# Side-chain recognition between a nanobody and an AcrIIA9 family protein

The target was a Cas9 inhibitor AcrIIA9 family protein from Anaerotignum, possibly a single domain of it.

Target sequence: MGKIEDAIKKINTEIQKEPSNRYLALVGEHIIDNITSEAAAEKVLKEEKTLAKALGGIQNKASKQKTGNCAVIEDAVVYGWAREYFGLTANPQAPAEEAKKGVCVSLEDFL

Starting nanobody: QVQLVESGGGLVQAGGSLRLSCAASGFTVSDYNMAWYRQAPGKQRELVAAILSEDFTLYADFVKGRFTISRGNAKNTVYLQMNSLSVEDTAVYYCATTATPERRSGELYWGQGTQVTVSS

Predicted complex (target, then binder):
């Protein structure tokens, strides 16, 4: 009953503050699914880490995309960047279908 | 079968505007992520703009607020409104989608492209 529940509550609170921002909710739900340990929860609970800032960082990364990044328009790439912002590792238990979708970006260099 | 047909390209003076259209068939544009890319002579293809789930939009740095991607769901069409065009915007513009015939991660389906030429 510890930090994992608190981290989920933090993210859900942020989602409720912007109910019309449906993409922020999608990103937030993905982050919640990745709060699988107390270490992950501690990273999400850092006060300076917010979903709004995660989305701003995602748009900044996308604005600097180089040629050859064929997967940049997939939601899975955006979700990966959101995990990176919160300092979460790749989800090793991701569904096989997500794993089969693979990612053109070099996520292997960060995982 | 998935098809993307771009239109609206042409010759325009610097400072002018164009609206590109990408008419889709074989899928519903609101169900898939869509993008515009461009390729100038001698250069590699580069992202211009993308529209993802819930109409979340992404833009390349060089766009600098001049272009807007949007969906016209009633016409199953994606648009690129291009304003304040400069010679550096001269390229073939391609529509792309994640709605590929065989769903493989990272693979995009491409239209045939439409030429945009900006004269000074």
């Amino acid at each position: 009953m510890g930090k994992i529940e608190d981290a989920i509550k933090k993210i859900n609170t942020e989602i409720q503050k912007e109910p019309s921002n449906r993409y922020l909710a999608l990103v937030g739900e993905h982050i919640i699914d990745n709060i699988t340990s107390e270490a992950a929860a501690e990273k999400v609970l850092k006060e300076e880490k917010t979903l709004a800032k995660a989305l701003g960082g995602i748009q900044n990364k996308a604005s600097k995309q180089k040629t050859g990044n064929c997967a940049v328009i997939e939601d899975a790439v955006v979700y990966g960047w959101a995990r990176e912002y919160f300092g979460l590792t790749a989800n090793p238990q991701a569904p096989a279908e997500e794993a089969k979708k693979g990612v053109c970006v070099s996520l292997e260099d960060f995982l | 079968q998935v098809q993307l047909v771009e239109s609206g390209g042409g010759l325009v003076q610097a400072g002018g505007s164009l609206r590109l259209s990408c008419a889709a068939s074989g899928f519903t544009v609101s169900d898939y992520n869509m993008a515009w890319y461009r390729q100038a002579p001698g250069k590699q293809r580069e992202l211009v703009a993308a529209i993802l789930s819930e109409d979340f939009t992404l833009y390349a740095d060089f766009v600098k607020g001049r272009f807007t991607i949007s969906r016209g769901n009633a016409k199953n069409t994606v648009y690129l409104q291009m304003n304040s065009l400069s010679v550096e915007d001269t390229a073939v513009y391609y529509c792309a989608t994640t709605a590929t015939p065989e769903r493989r991660s990272g693979e995009l389906y491409w239209g045939q492209g439409t030429q945009v030429t900006v004269s000074s």

All structures and binding effects here were computed, not measured, and may be mistaken. Numbering is sequential along each chain, and residues belong to the nanobody unless marked as the target's.

The starting design gathered A35, A50, L52, T98 and L108 around I73, a target loop residue whose backbone hydrogen-bonded to N33. CDR2 lay against the target's helices, with E54 beside target R22 and F56 against target Y23, L55, I58 and Q59. Framework residues Q44, L47 and D61 extended the interface.

## S53K and E54M

In CDR2, S53 touched target Y23 and hydrogen-bonded to target D75, while E54 formed a salt bridge with target R22. Replacing both was predicted to diminish binding sharply. No reliable pose emerged, perhaps because two polar partnerships were disturbed at once.

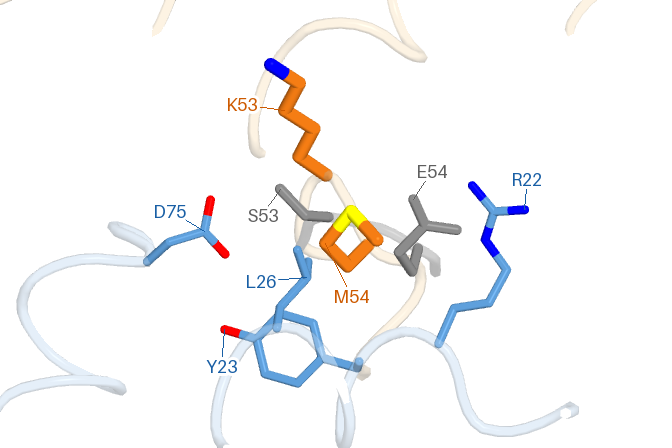
S53K and E54M on the earlier pose near target R22 and D75, with old side chains gray, new ones orange and target residues blue. The close-ups each come from a single predicted structure, whose polar contacts are dashed; the description keeps to bonds found in a majority of the models.

## L52V and E107N

L52 rested against target I73, and E107 in CDR3 grazed target E74. The predicted effect was strongly negative, leaving the placement uncertain. Valine may have been too short to replace leucine's packing.

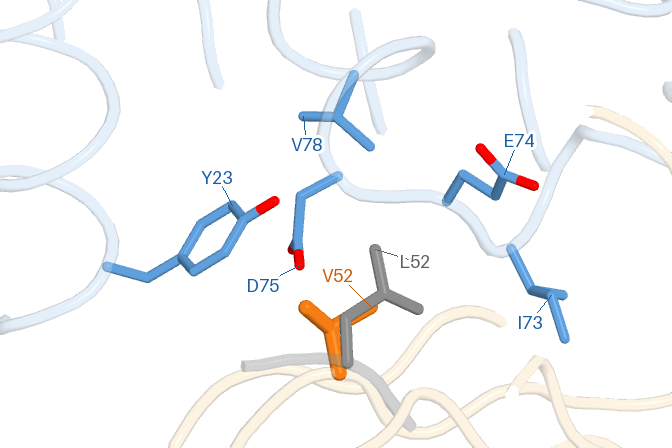
L52V overlaid on the earlier pose near target I73 and V78.

## A35G and S53T

A35 in CDR1 contacted target I73, and S53 engaged target Y23 and D75. This variant was predicted to boost binding and became the best design so far. G35 only brushed target I73, and T53 target Y23 and L26, but Q44, L52 and L58 gained contacts with target G68, V78 and I58, respectively. Closer seating nearby may have outweighed the lost hydrogen bond, though neither mutation was isolated.

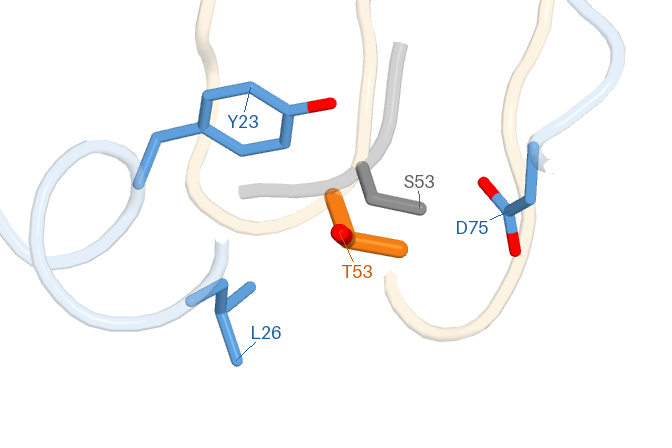
S53T beside target Y23, L26 and D75.

## G35Y and F56H

G35 skimmed target I73, while F56 lay against target Y23, L55 and Q59. Predicted binding diminished greatly, with no dependable pose. Tyrosine may have crowded the target loop, or the smaller, more polar histidine may have suited the helices poorly.

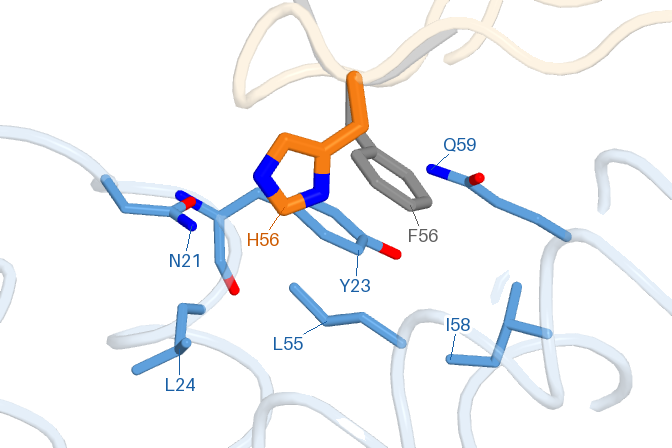
F56H on the earlier pose among target Y23, L55 and Q59.

## E54A and L108D

E54 paired with target R22, and L108 in CDR3 covered target I73. Together these mutations had a negative predicted effect. A54 still touched target R22 and Y23, without the salt bridge. D108 hydrogen-bonded to the backbone of target V72 but sat near target E74, and L47 lost its contact with target V72. Repulsion between the acids and the missing ion pair plausibly outweighed the new bond.

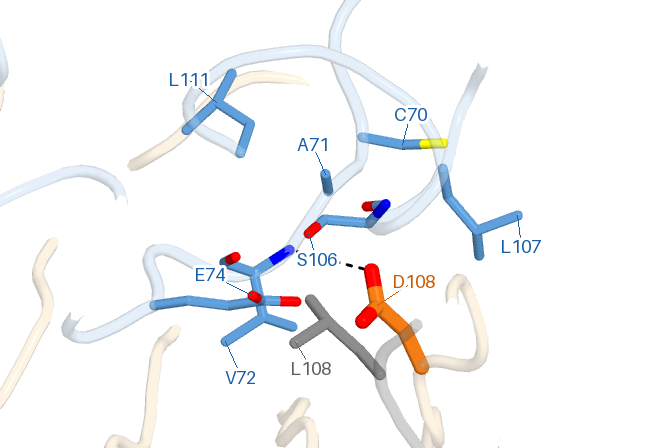
L108D beside target V72 and E74.

## E54M and Y59S

E54 met target R22 and Y23, whereas Y59 lightly touched target A62 and S63. The pair was predicted to diminish binding severely. No trustworthy pose was available to show which CDR2 mutation mattered more.

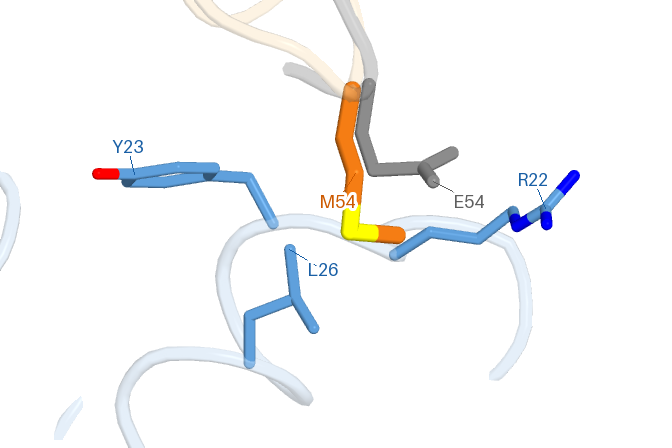
E54M superimposed on the earlier pose near target R22 and Y23.

## T57Y and G106V

T57 in CDR2 grazed target Q59, and G106 in CDR3 brushed target A71, E74, G102 and V103. A large negative effect was predicted, and the pose was unresolved. Both mutations added bulk, and valine may also have restricted a backbone shape open to glycine.

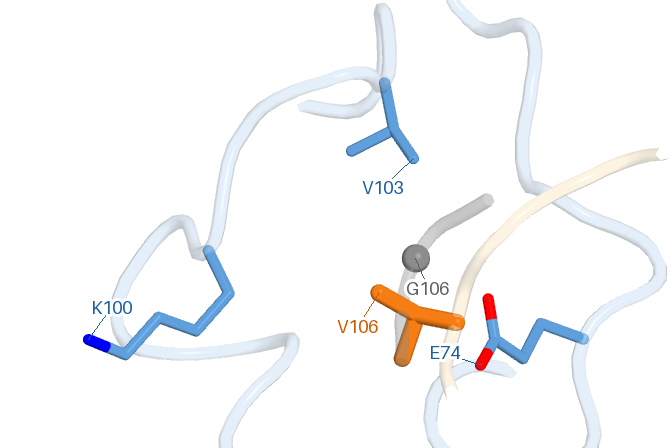
G106V on the earlier pose near target E74 and V103.

## A96L and E107H

In CDR3, A96 and E107 made glancing contacts with target I73 and E74, respectively. Modelled binding diminished steeply, without a convincing placement. Leucine might not have fitted beside the already surrounded target I73.

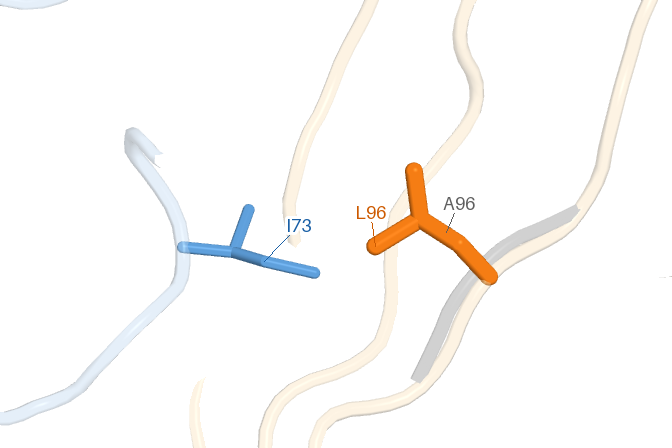
A96L overlaid on the earlier pose beside target I73.

## E54L and F56M

E54 and F56 both leaned on target Y23, with E54 also pairing with target R22. The predicted effect was heavily negative. No clear pose formed, suggesting that aliphatic side chains could not stand in for both a charge and a flat ring.

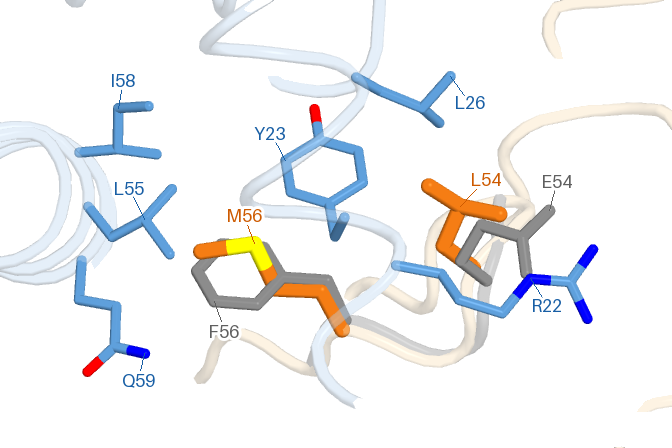
E54L and F56M on the earlier pose near target R22, Y23 and L55.

## L58M and S105R

L58 in CDR2 contacted target I58, Q59 and A62, while S105 in CDR3 skimmed target E74 and K100. The predicted effect was positive, making this the best design so far. M58 kept only target A62, F56 regained target I58, and R105 reached target P95. Flexible methionine may have let F56 settle while arginine's length widened the interface, but their contributions were not separated.

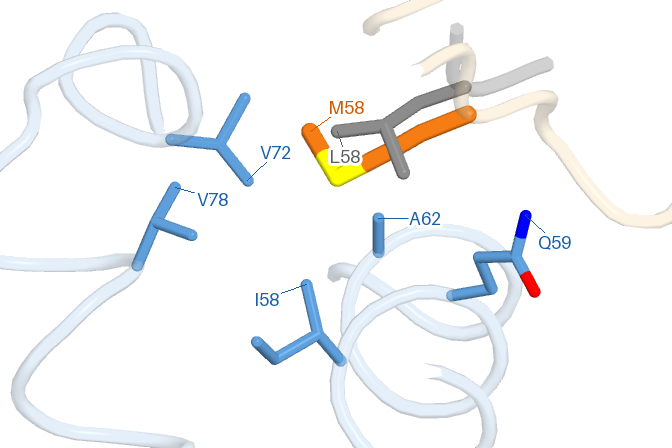
L58M beside target I58, Q59 and A62.

## R104K and G106S

R104 had no persistent target partner, whereas the G106 backbone hydrogen-bonded to target E74. These mutations were predicted to diminish binding greatly. The pose shifted, neither new residue held a steady contact, and framework W110 lost target V105. Adding a side chain at 106 may have reshaped CDR3.

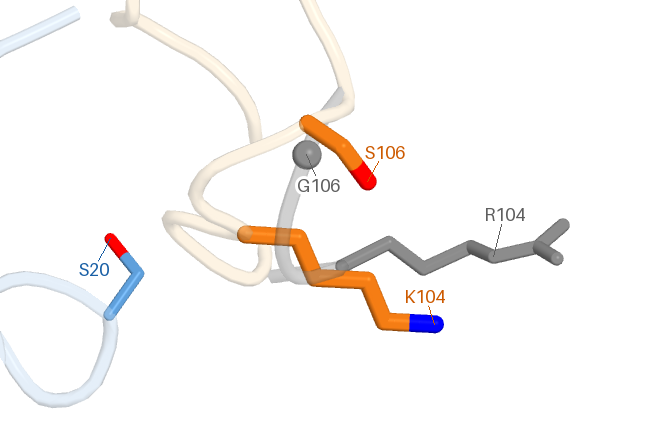
R104K and G106S near target S20, with the old binder laid onto the new pose.

## T57H and M58L

The T57 backbone hydrogen-bonded to target Q59, and M58 touched target A62. The prediction was strongly negative, with no secure pose. Since earlier designs had accommodated L58, histidine was the likelier cause.

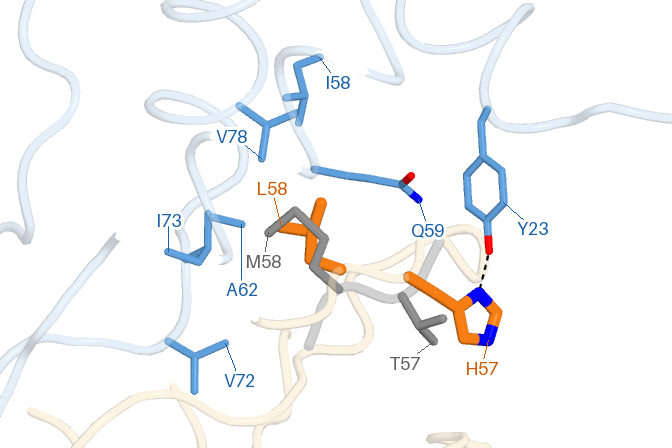
T57H and M58L near target Q59 and A62.

## E54Y and P101G

E54 adjoined target R22 and Y23, while P101 in CDR3 lacked a steady contact. Binding was predicted to diminish sharply, and the placement became unreliable. Tyrosine exchanged charge for bulk, and glycine may have loosened the loop.

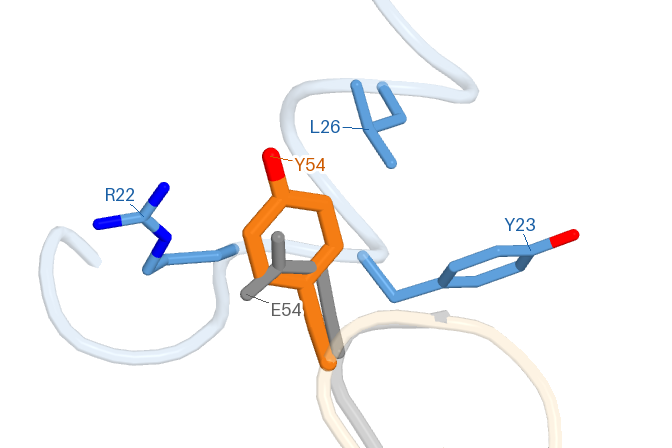
E54Y on the earlier pose near target R22, Y23 and L26.

## E54Y and P101A

Tyrosine again replaced the partner of target R22, now with alanine at 101. The predicted effect was again very negative, without a settled pose. This cast suspicion on Y54, although both variants also lost proline's rigidity.

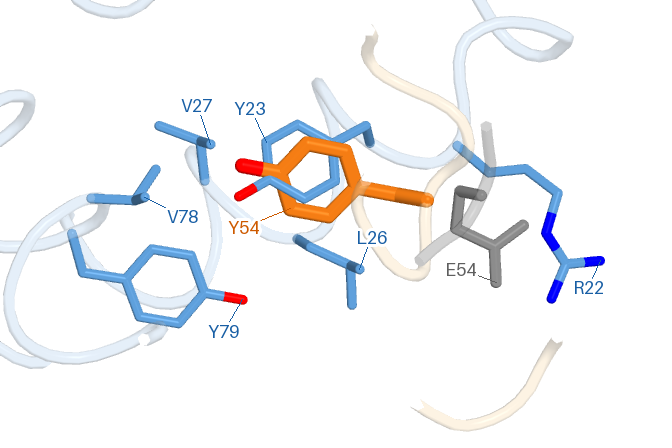
E54Y overlaid on the earlier pose near target R22, Y23 and Y79.

## L52Y and E102Q

L52 nestled against target Y23 and V78, while E102 in CDR3 had no lasting contact. The variant was predicted to diminish binding severely and could not be placed reliably. Tyrosine may have overfilled the space that leucine occupied.

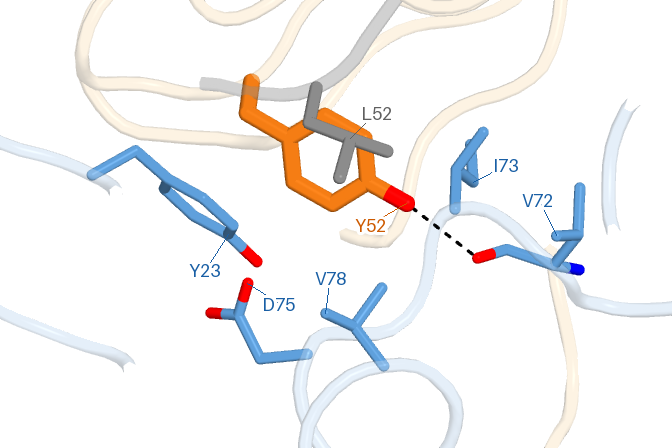
L52Y among target Y23, I73 and V78.

## E54I and P101Y

These mutations replaced the acid facing target R22 and a proline with no steady partner. Their predicted effect was large and negative, with the pose in doubt. Branched, nonpolar isoleucine may have suited the arginine poorly, though a change in CDR3 shape was also possible.

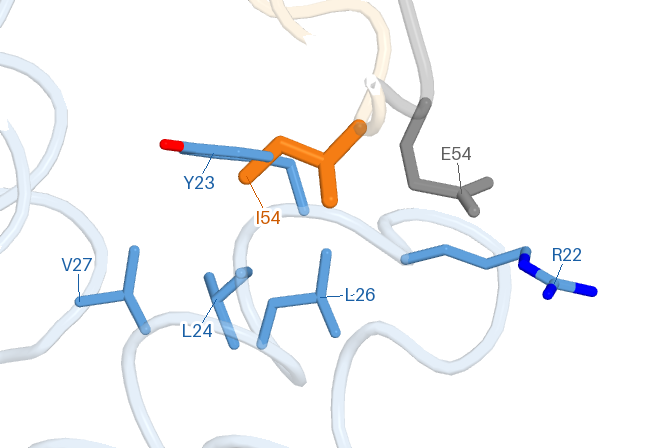
E54I on the earlier pose beside target R22 and Y23.

## R104G and R105S

R104 made no consistent contact, and R105 rested on target P95. Predicted binding diminished drastically, leaving no credible pose. Earlier designs had tolerated S105, so added flexibility or the loss of both positive charges may have been responsible.

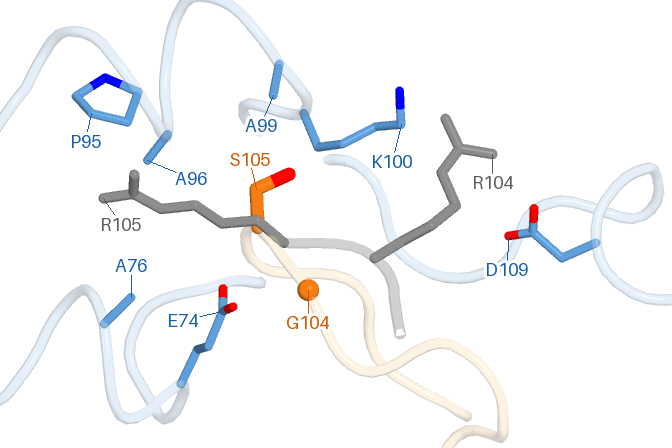
R104G and R105S on the earlier pose near target E74 and P95.

## T57Q and R105M

T57 held target Q59 through its backbone, and R105 met target P95. A strongly negative effect was predicted, with no firm placement. The contacts did not explain it, since glutamine could in principle keep the backbone bond and methionine the packing.

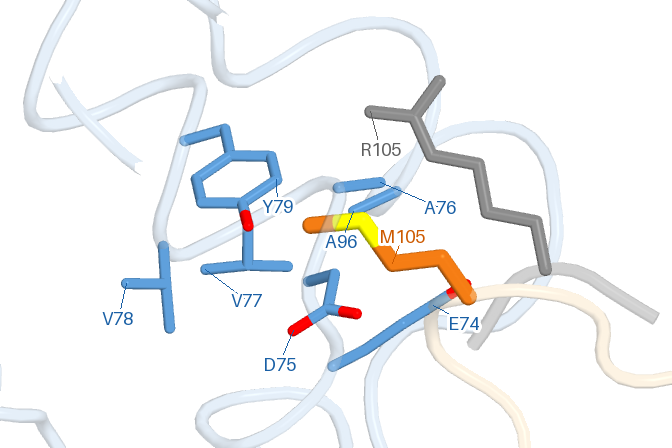
R105M on the earlier pose near target E74, A76 and A96.

## The design with A35G, S53T, L58M and S105R

The best design overall carried these four mutations, together predicted to boost binding greatly over the start.

Final nanobody: QVQLVESGGGLVQAGGSLRLSCAASGFTVSDYNMGWYRQAPGKQRELVAAILTEDFTMYADFVKGRFTISRGNAKNTVYLQMNSLSVEDTAVYYCATTATPERRRGELYWGQGTQVTVSS

Its confidently modelled interface drew heavily on the framework. Y37, R45 and D61 hydrogen-bonded to the backbones of target C70, G68 and S63, respectively. D61 also formed a salt bridge with target K64, and W110 lay against target C70, C104 and V105.

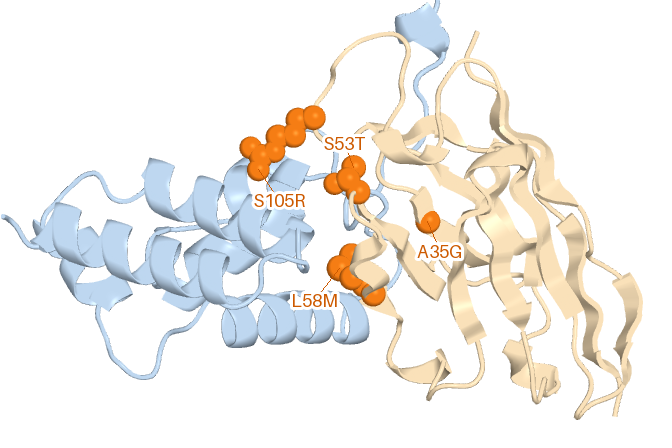
The final complex, with the target pale blue, the binder pale orange and side chains differing from the start as orange spheres.

## What this target wants from a binder

The predictions favored enclosing target I73 with N33, A50, T98 and L108, while framework residues held the preceding stretch of loop. Against the helices, they favored leucine at 52, an acid at 54 for target R22, and phenylalanine at 56. G35 with T53, and M58 with R105, were favored as pairs.

They argued against an acid at 108 near target E74, bulk at 35 or 96, large uncharged residues at 54, and replacing T57 or G106. Because every variant carried two mutations, each single-position preference remains an inference.